Mutations in a nanobody designed against a DUF982 protein

The target was a DUF982 domain-containing protein from Phyllobacteriaceae, possibly represented by a single domain. Its binding site was a largely helical surface, with a hydrophobic patch bordered by basic residues.

Target sequence: MNRGYFSPPVTVALLIDRVGVYRNVLSAEEAARLLVGYWPKKGRAKRFAAMRACLEVGEGRADAKVARAAFIAAVHEAEIYVKD

Starting nanobody (VHH) sequence: QVQLVESGGGLVQAGGSLRLSCAASGFTISGYSMWWYRQAPGKEREWVAAIDDDGDFTWYADSVKGRFTISRDNAKNTVYLQMNSLKPEDTAVYYCNVLRFSRGGKLSAYWGQGTQVTVSA

A model of the two together, with the target as the first chain:
């Protein structure tokens, strides 16, 4: 799959194994891993849109900028903190 | 091992209906979001519908909203796409898809072979 590097990266605060961690998300591939495996149940509409955008980047049918924007929208929907 | 098999396609007149099935094997669809895409001749594959892991949320492309319904039956390990009020522009090969972690922890997209839907005027 195409990794789809983000410019700039997106830094988010996530709860992984009950521990709060900052993750510096560098690509659509990394965003997809979080969306699939580490995403809270709340706020699913934008989660699906972001997963779709990441898939399209990986398939070579979309620019990484599209996935980056969709990922940020999903982060906000899920009330995940984004560090500027 | 992971396999998705679409069925239910065919030739139908405009205004008609078809129900597509996507039977999964090699994994249990419980816990996974499932997706439908389609690809018309000479066009890029486009997203059609999605359903979340427990079926509480569904999403549709604007072009099919109100006409198509995605559903799942986890006991049968199958996802469906009910297509009503079909139009010639719905003519395409329809694919189901899932994003899963593969062996080694990599995220992979798994696709079926597709089922042809042809809508005549």
């Amino acid at each position: 799959m195409n990794r789809g590097y983000f410019s700039p990266p997106v830094t988010v605060a996530l709860l992984i194994d009950r521990v709060g961690v900052y993750r510096n998300v560098l690509s659509a591939e990394e965003a997809a891993r979080l969306l699939v495996g580490y995403w809270p149940k709340k706020g699913r509409a934008k989660r699906f849109a972001a997963m779709r955008a990441c898939l399209e980047v990986g398939e070579g049918r979309a620019d990484a900028k599209v996935a980056r924007a969709a990922f940020i929208a999903a982060v906000h929907e899920a009330e995940i903190y984004v560090k500027d | 091992q992971v396999q998705l098999v679409e069925s239910g396609g065919g030739l139908v007149q405009a205004g008609g209906s078809l129900r597509l099935s996507c039977a999964a094997s090699g994994f249990t669809i419980s816990g996974y979001s499932m997706w439908w895409y389609r690809q018309a001749p000479g066009k890029e594959r486009e997203w059609v519908a999605a359903i979340d892991d427990d079926g509480d949320f569904t999403w549709y492309a604007d072009s099919v909203k109100g006409r198509f319904t995605i559903s799942r039956d986890n006991a049968k390990n199958t996802v469906y796409l009910q297509m009503n009020s079909l139009k010639p522009e719905d003519t395409a090969v329809y694919y189901c898809n899932v994003l899963r972690f593969s062996r080694g922890g990599k995220l992979s997209a798994y696709w079926g072979q597709g089922t042809q839907v042809t809508v005549s005027a």

Residues were numbered sequentially along each chain, without an antibody numbering scheme. All structures and binding effects were computed, and only experiments could confirm them.

In the starting model, binder W35, A50, W59 and L99 covered the patch formed by target F48, M51 and L55. In CDR2, binder D52, D53 and D54 formed salt bridges with target R44, while in CDR3, F101 and L107 lay against target R33 and V36. Each mutant was made from and compared with the template, meaning the best design so far.

1. D54->E lowered predicted affinity. The CDR2 aspartate had paired with target R44. Glutamate kept the charge on a longer side chain, which may have suited that pairing less well, but the mutant could not be placed reliably on the target.

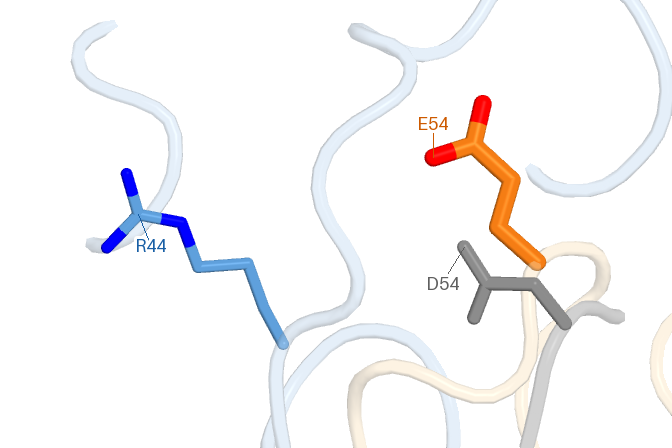
Binder D54->E near target R44, with the old side chain in gray, the new one in orange and target residues in blue. The close-ups each come from a single predicted structure, whose polar contacts are dashed; the discussion ignores those that don't recur across predictions.

2. I51->V/F57->I/L99->F underperformed in silico. In the template, F57 rested on target R44 and L99 on target M51 and L55, while I51 made no consistent contact. Phenylalanine may have been too bulky at position 99, although the binding mode was uncertain and the mutations could not be assessed separately.

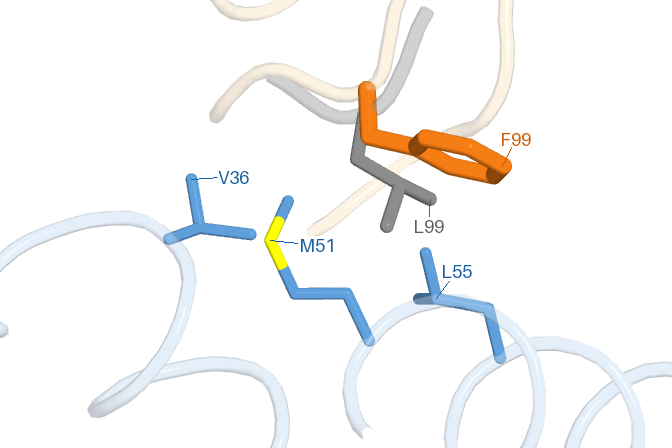
Binder L99->F beside target V36, M51 and L55.

3. The D54->Y/F57->M/L99->I mutant was expected to be a weaker binder. It removed a negative charge and an aromatic ring from positions that had engaged target R44, and altered the side-chain branching next to target M51 and L55. Without a dependable model of the complex, the cause remained unresolved.

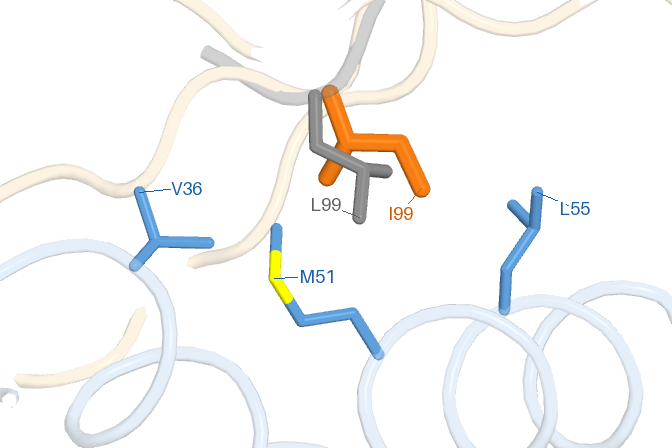
Binder L99->I, superimposed on the template's pose, with target V36, M51 and L55.

4. For D52->R/D53->Y/L107->W, predicted affinity was much lower. Binder D52 had paired with target R44, D53 with target K41 and R44, and L107 had lain against target A32, R33 and V36. No convincing orientation emerged, but removing acids and adding arginine beside a basic loop plausibly turned attraction into repulsion. The large tryptophan may also have fitted poorly.

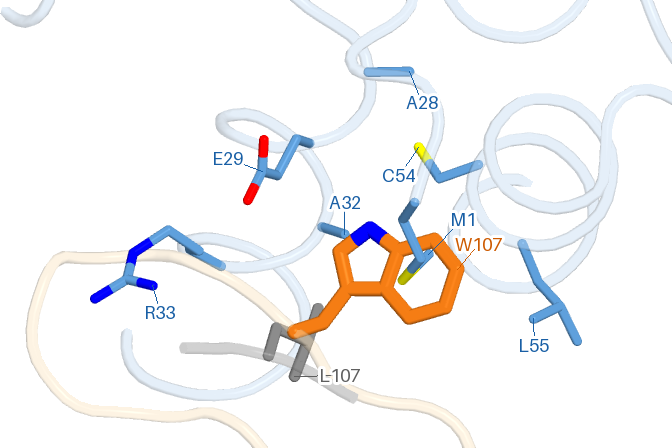
Binder L107->W, overlaid on the template's pose, near target E29, A32, R33 and L55.

5. S33->N/D52->S/D53->E underperformed the template in silico. Binder S33, in CDR1, had no persistent partner, whereas the aspartates had engaged the target's basic loop. Serine at position 52 could not retain the salt bridge to target R44, a possible cost, though the mutant's contacts were too uncertain to interpret.

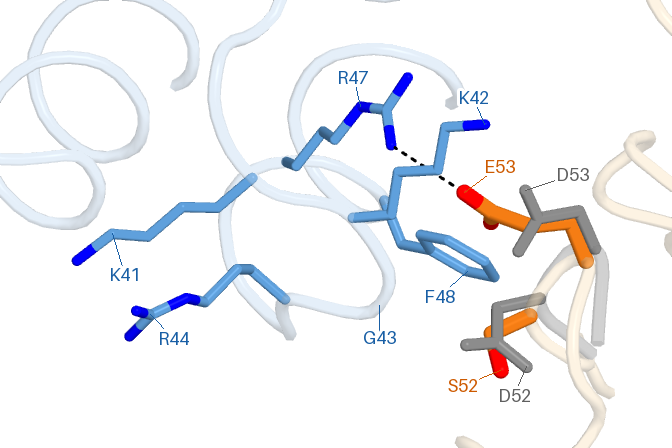
Binder D52->S/D53->E with target K41, R44, R47 and F48.

6. S33->V/F57->Y/A109->R raised predicted affinity, and this mutant became the template. Binder V33 gained a hydrophobic contact with target M51, and Y57 covered target A45 as well as R44. R109, like the alanine before it, only grazed the target. Binder D54 lost its salt bridge to target R44, and binder W59 lost contact with target R44 and A45. The new packing may have outweighed these losses, but no single mutation could be credited.

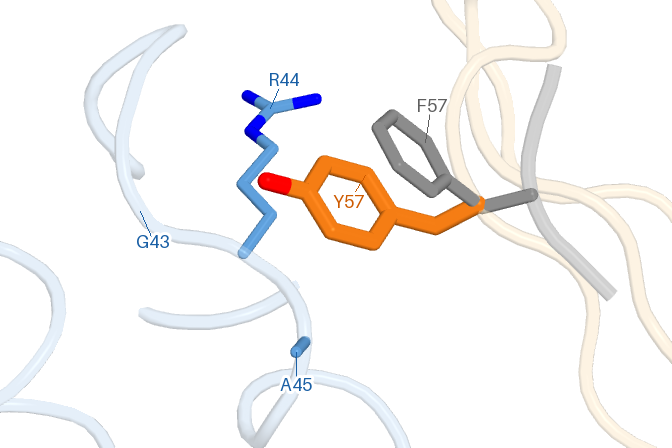
Binder F57->Y alongside target G43, R44 and A45.

7. With W35->E/Y57->N/W59->V, the nanobody was expected to be a weaker binder. W35 had spanned target F48, M51, R52 and L55, whereas E35 only brushed R52. N57 gave up the tyrosine's packing on target R44 and A45, while V59 still reached target F48. The loss of aromatic surface probably outweighed gains such as a salt bridge from binder R109 to target E59.

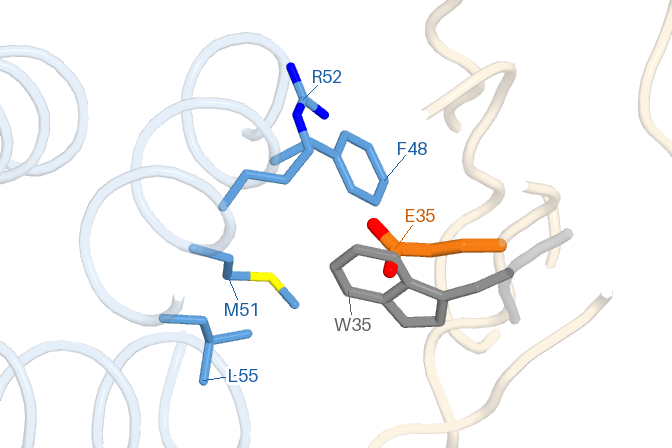
Binder W35->E facing target F48, M51, R52 and L55.

8. D53->E alone outperformed the template in silico and was carried forward. Both acids formed salt bridges with target R44 and R47, so the contacts did not explain the gain; the longer reach may have improved their geometry. The same mutation had been part of mutant 5, illustrating how accompanying mutations or a different template could mask a useful change.

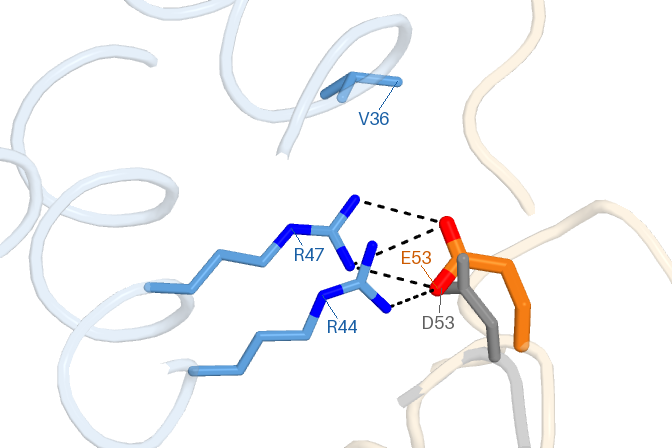
Binder D53->E with target V36, R44 and R47.

9. L99->V gave higher predicted affinity and entered the template. The smaller CDR3 side chain stayed against target L55 but no longer reached target V36. Elsewhere, binder Y57 gained a hydrogen bond to the backbone of target R44. Trimming position 99 may therefore have allowed the rest of the interface to settle more favorably.

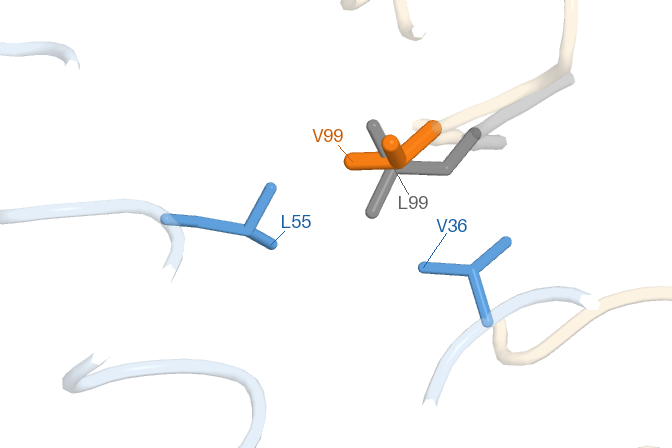
Binder L99->V near target V36 and L55.

10. A50->L/Y57->F/G105->R gave lower predicted affinity. L50 still touched target F48, but F57 lacked the hydroxyl for bonding to the target R44 backbone. Position 105 exchanged a backbone hydrogen bond with target R33 for a hydrogen bond to target Y38. Binder W35 and W47 both lost contact with target F48, suggesting that the larger leucine might have displaced them.

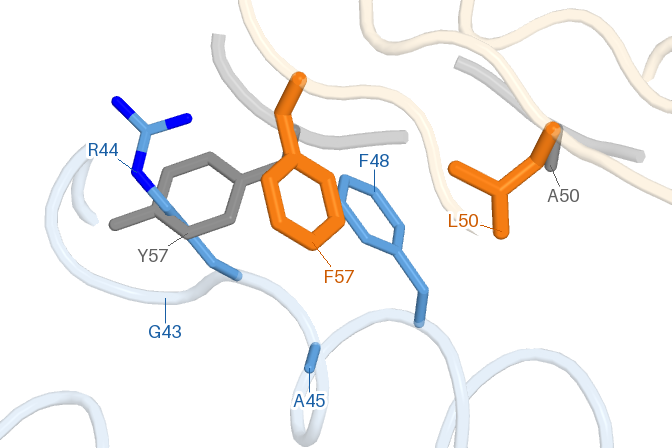
Binder A50->L/Y57->F with target G43, R44, A45 and F48.

11. Y57->L/V99->A/L107->E markedly underperformed in silico. The mutations removed the tyrosine bonded to the target R44 backbone, shortened the side chain on target L55, and introduced a charge where leucine had covered target A32, R33 and V36. Any of these could have contributed, and no trustworthy binding mode was obtained.

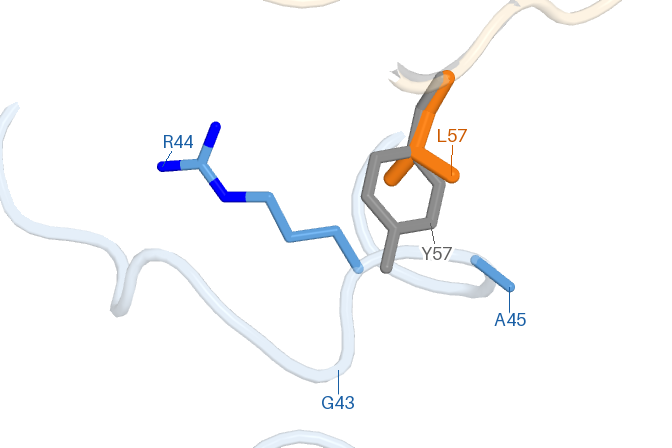
Binder Y57->L, placed in the template's pose, with target G43, R44 and A45.

12. The A50->V/V99->I/G105->Y mutant was expected to be a weaker binder. The mutated positions kept their respective partners, target F48, L55 and R33. However, binder W35 lost target L55, binder W47 lost target F48, and the hydrogen bond from Y57 to the target backbone disappeared. The added bulk may have shifted the interface, with too little compensation from new packing by binder D52 and R109.

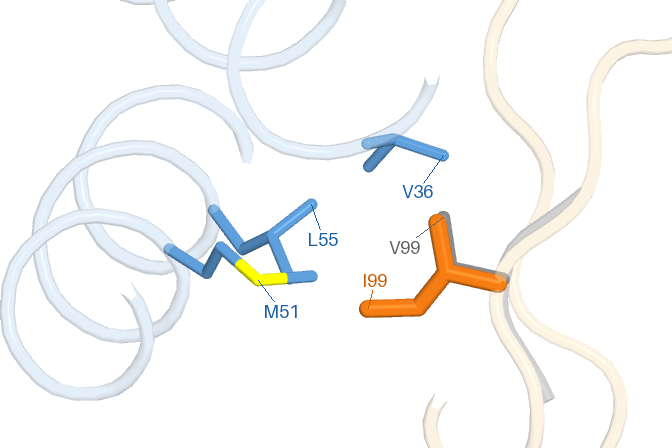
Binder V99->I beside target V36, M51 and L55.

13. After V33->M, predicted affinity was lower. Valine had contacted only target M51, whereas methionine also reached target R47 and F48. Broader contact thus brought no benefit, perhaps because a long, flexible side chain was harder to accommodate here than a compact one.

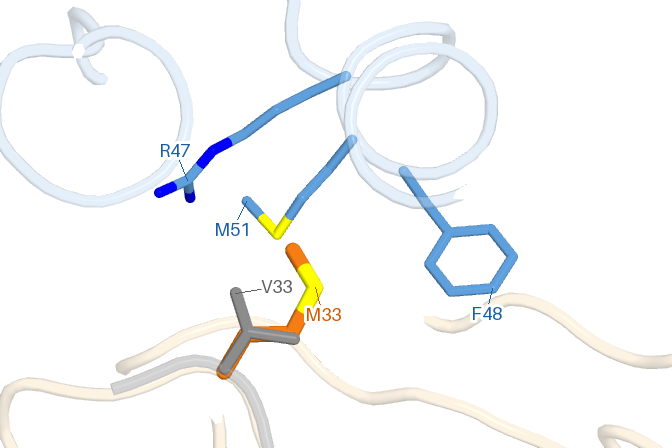
Binder V33->M facing target R47, F48 and M51.

14. W35->M/F101->L/G105->D outperformed the template in silico and replaced it. D105 kept the backbone hydrogen bond with target R33, packed against that arginine, and added a hydrogen bond to target Y38. L101 stayed on target R33 and exchanged target G37 for Y38. M35 retained only target F48 from the tryptophan's broad footprint, and binder D54 lost a salt bridge to target K41. A better CDR3 fit, with an acid beside arginine, may have explained the gain, although none of the mutations was tested alone.

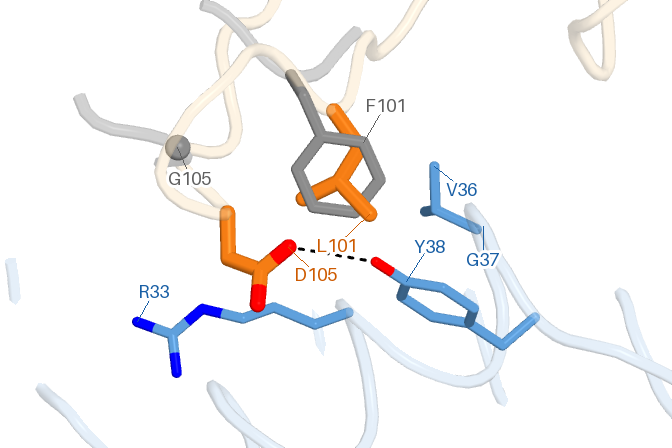
Binder F101->L/G105->D with target R33, V36, G37 and Y38.

15. S108->N left predicted affinity essentially unchanged and was not retained. Neither side chain at this CDR3 position made lasting contact with the target, consistent with a neutral exchange of small polar residues.

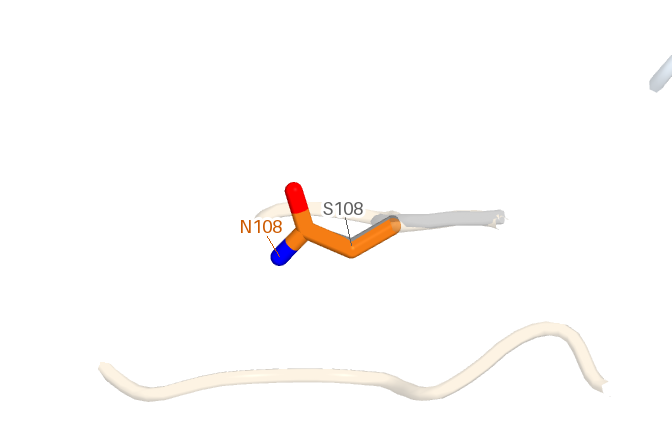
Binder S108->N, with no target residue near enough to show.

16. L107->E underperformed in silico. Leucine had rested against target A32, R33 and V36. Glutamate left that surface, touched target L55 and lay close to target E29. Lost hydrophobic packing and repulsion between the acids were the likely costs, even though binder D54 regained its salt bridge with target K41.

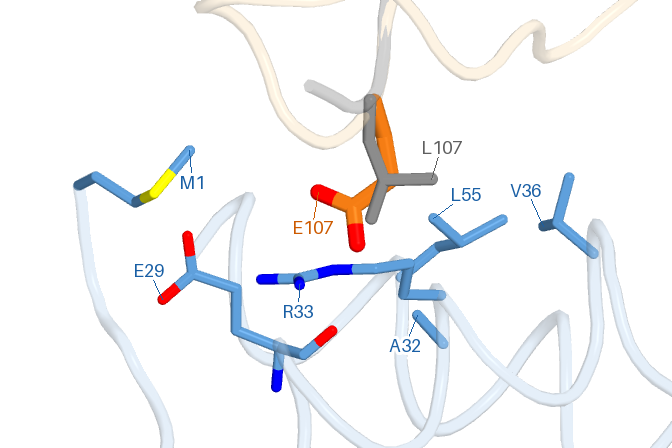
Binder L107->E among target E29, A32, R33, V36 and L55.

17. The V33->Y mutant was expected to be a much weaker binder. In this template, valine touched target F48 and M51. Tyrosine kept those contacts and added packing and a hydrogen bond with target R47, but binder Y57 lost its bond to the target R44 backbone. The ring may have crowded the site and disturbed the neighboring CDR2.

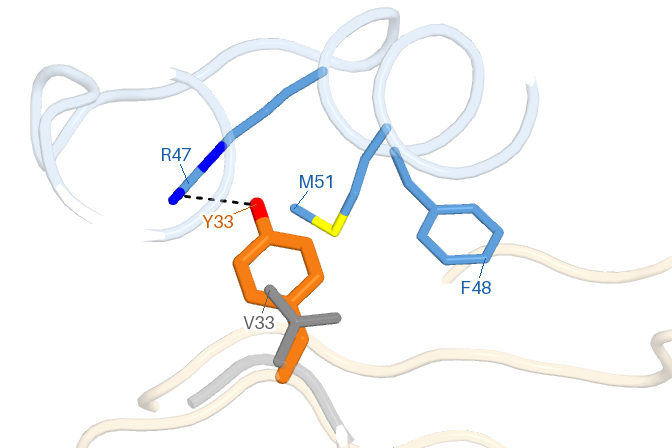
Binder V33->Y next to target R47, F48 and M51.

18. G31->D/V33->F/M35->W sharply lowered predicted affinity. Position 31 had no stable contact before or after, and W35 recovered target M51 and R52. F33 extended to target R47, while binder D52 and E53 lost their salt bridges with target R44, and binder Y57 lost its bond to the target G43 backbone. Given mutants 13 and 17, bulk at position 33 was a plausible cause, though it was not isolated here.

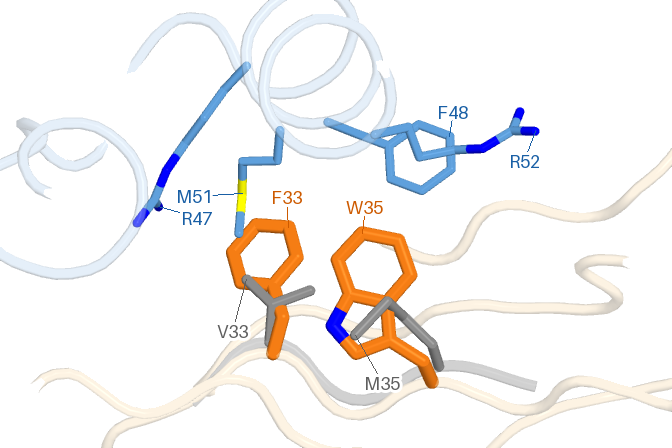
Binder V33->F/M35->W with target R47, F48, M51 and R52.

19. D52->Y underperformed in silico by a wide margin. Tyrosine packed against target R44, R47 and F48 and hydrogen-bonded to the target backbone. In exchange, the aspartate's salt bridge with target R44 was lost, as were the bonds from binder Y57 to the backbone of target G43 and R44. The new contacts apparently could not replace that polar network.

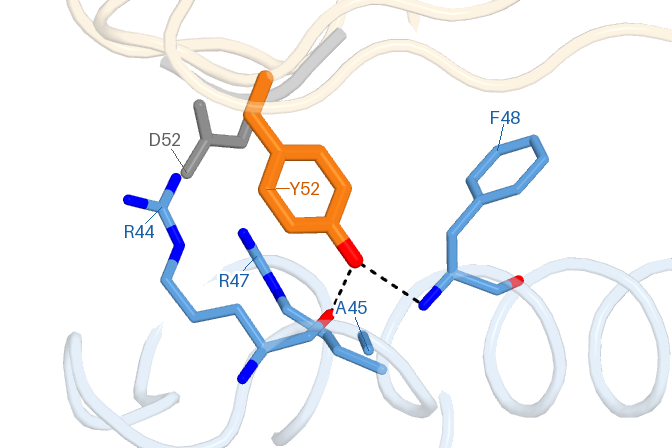
Binder D52->Y beside target R44, A45, R47 and F48.

The best design overall was mutant 14, which carried S33->V/W35->M/D53->E/F57->Y/L99->V/F101->L/G105->D/A109->R relative to the start. Its predicted affinity was much higher than that of the starting nanobody, and its interface was modelled with confidence.

Final sequence: QVQLVESGGGLVQAGGSLRLSCAASGFTISGYVMMWYRQAPGKEREWVAAIDEDGDYTWYADSVKGRFTISRDNAKNTVYLQMNSLKPEDTAVYYCNVVRLSRGDKLSRYWGQGTQVTVSA

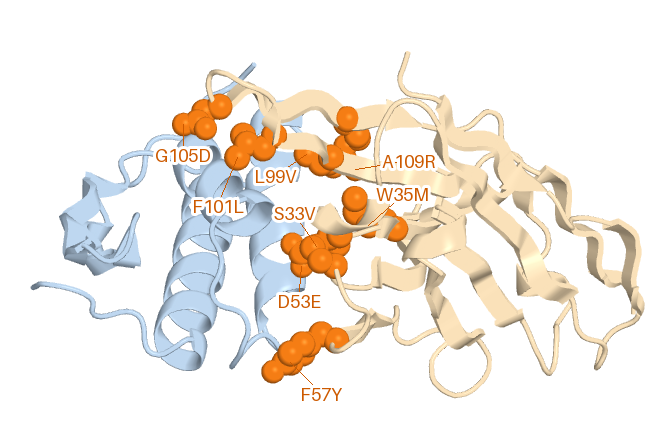
The final complex, with the target in pale blue, the binder in pale orange and side chains that differ from the start as orange spheres.

For this target, the predictions favored a closely fitted hydrophobic center flanked by polar contacts. Binder V33, M35, W47, A50 and W59 surrounded target F48, with V33 also on target M51 and V99 on target L55. Compact valines fared best at positions 33 and 99. On one flank, the favored arrangement paired acidic binder D52 with target R44 and E53 with target R44 and R47, while Y57 supplied both a ring for packing and hydrogen bonds to the target's loop backbone. On the other, binder L101 and D105 engaged target R33 and Y38, and nonpolar L107 covered target A32, R33 and V36. Salt bridges from binder E44 to target R61 and from binder R109 to target E59 completed the interface, though their individual value was untested.

The predictions disfavored long or aromatic side chains at binder position 33, loss of the acid at 52, and a negative charge at 107. Larger residues at 50 and replacements for Y57 also fared poorly, but were tried only in combinations. Additional contacts tended to accompany lower predicted affinity when they came at the expense of the salt bridges and backbone hydrogen bonds that the final design made around target R44.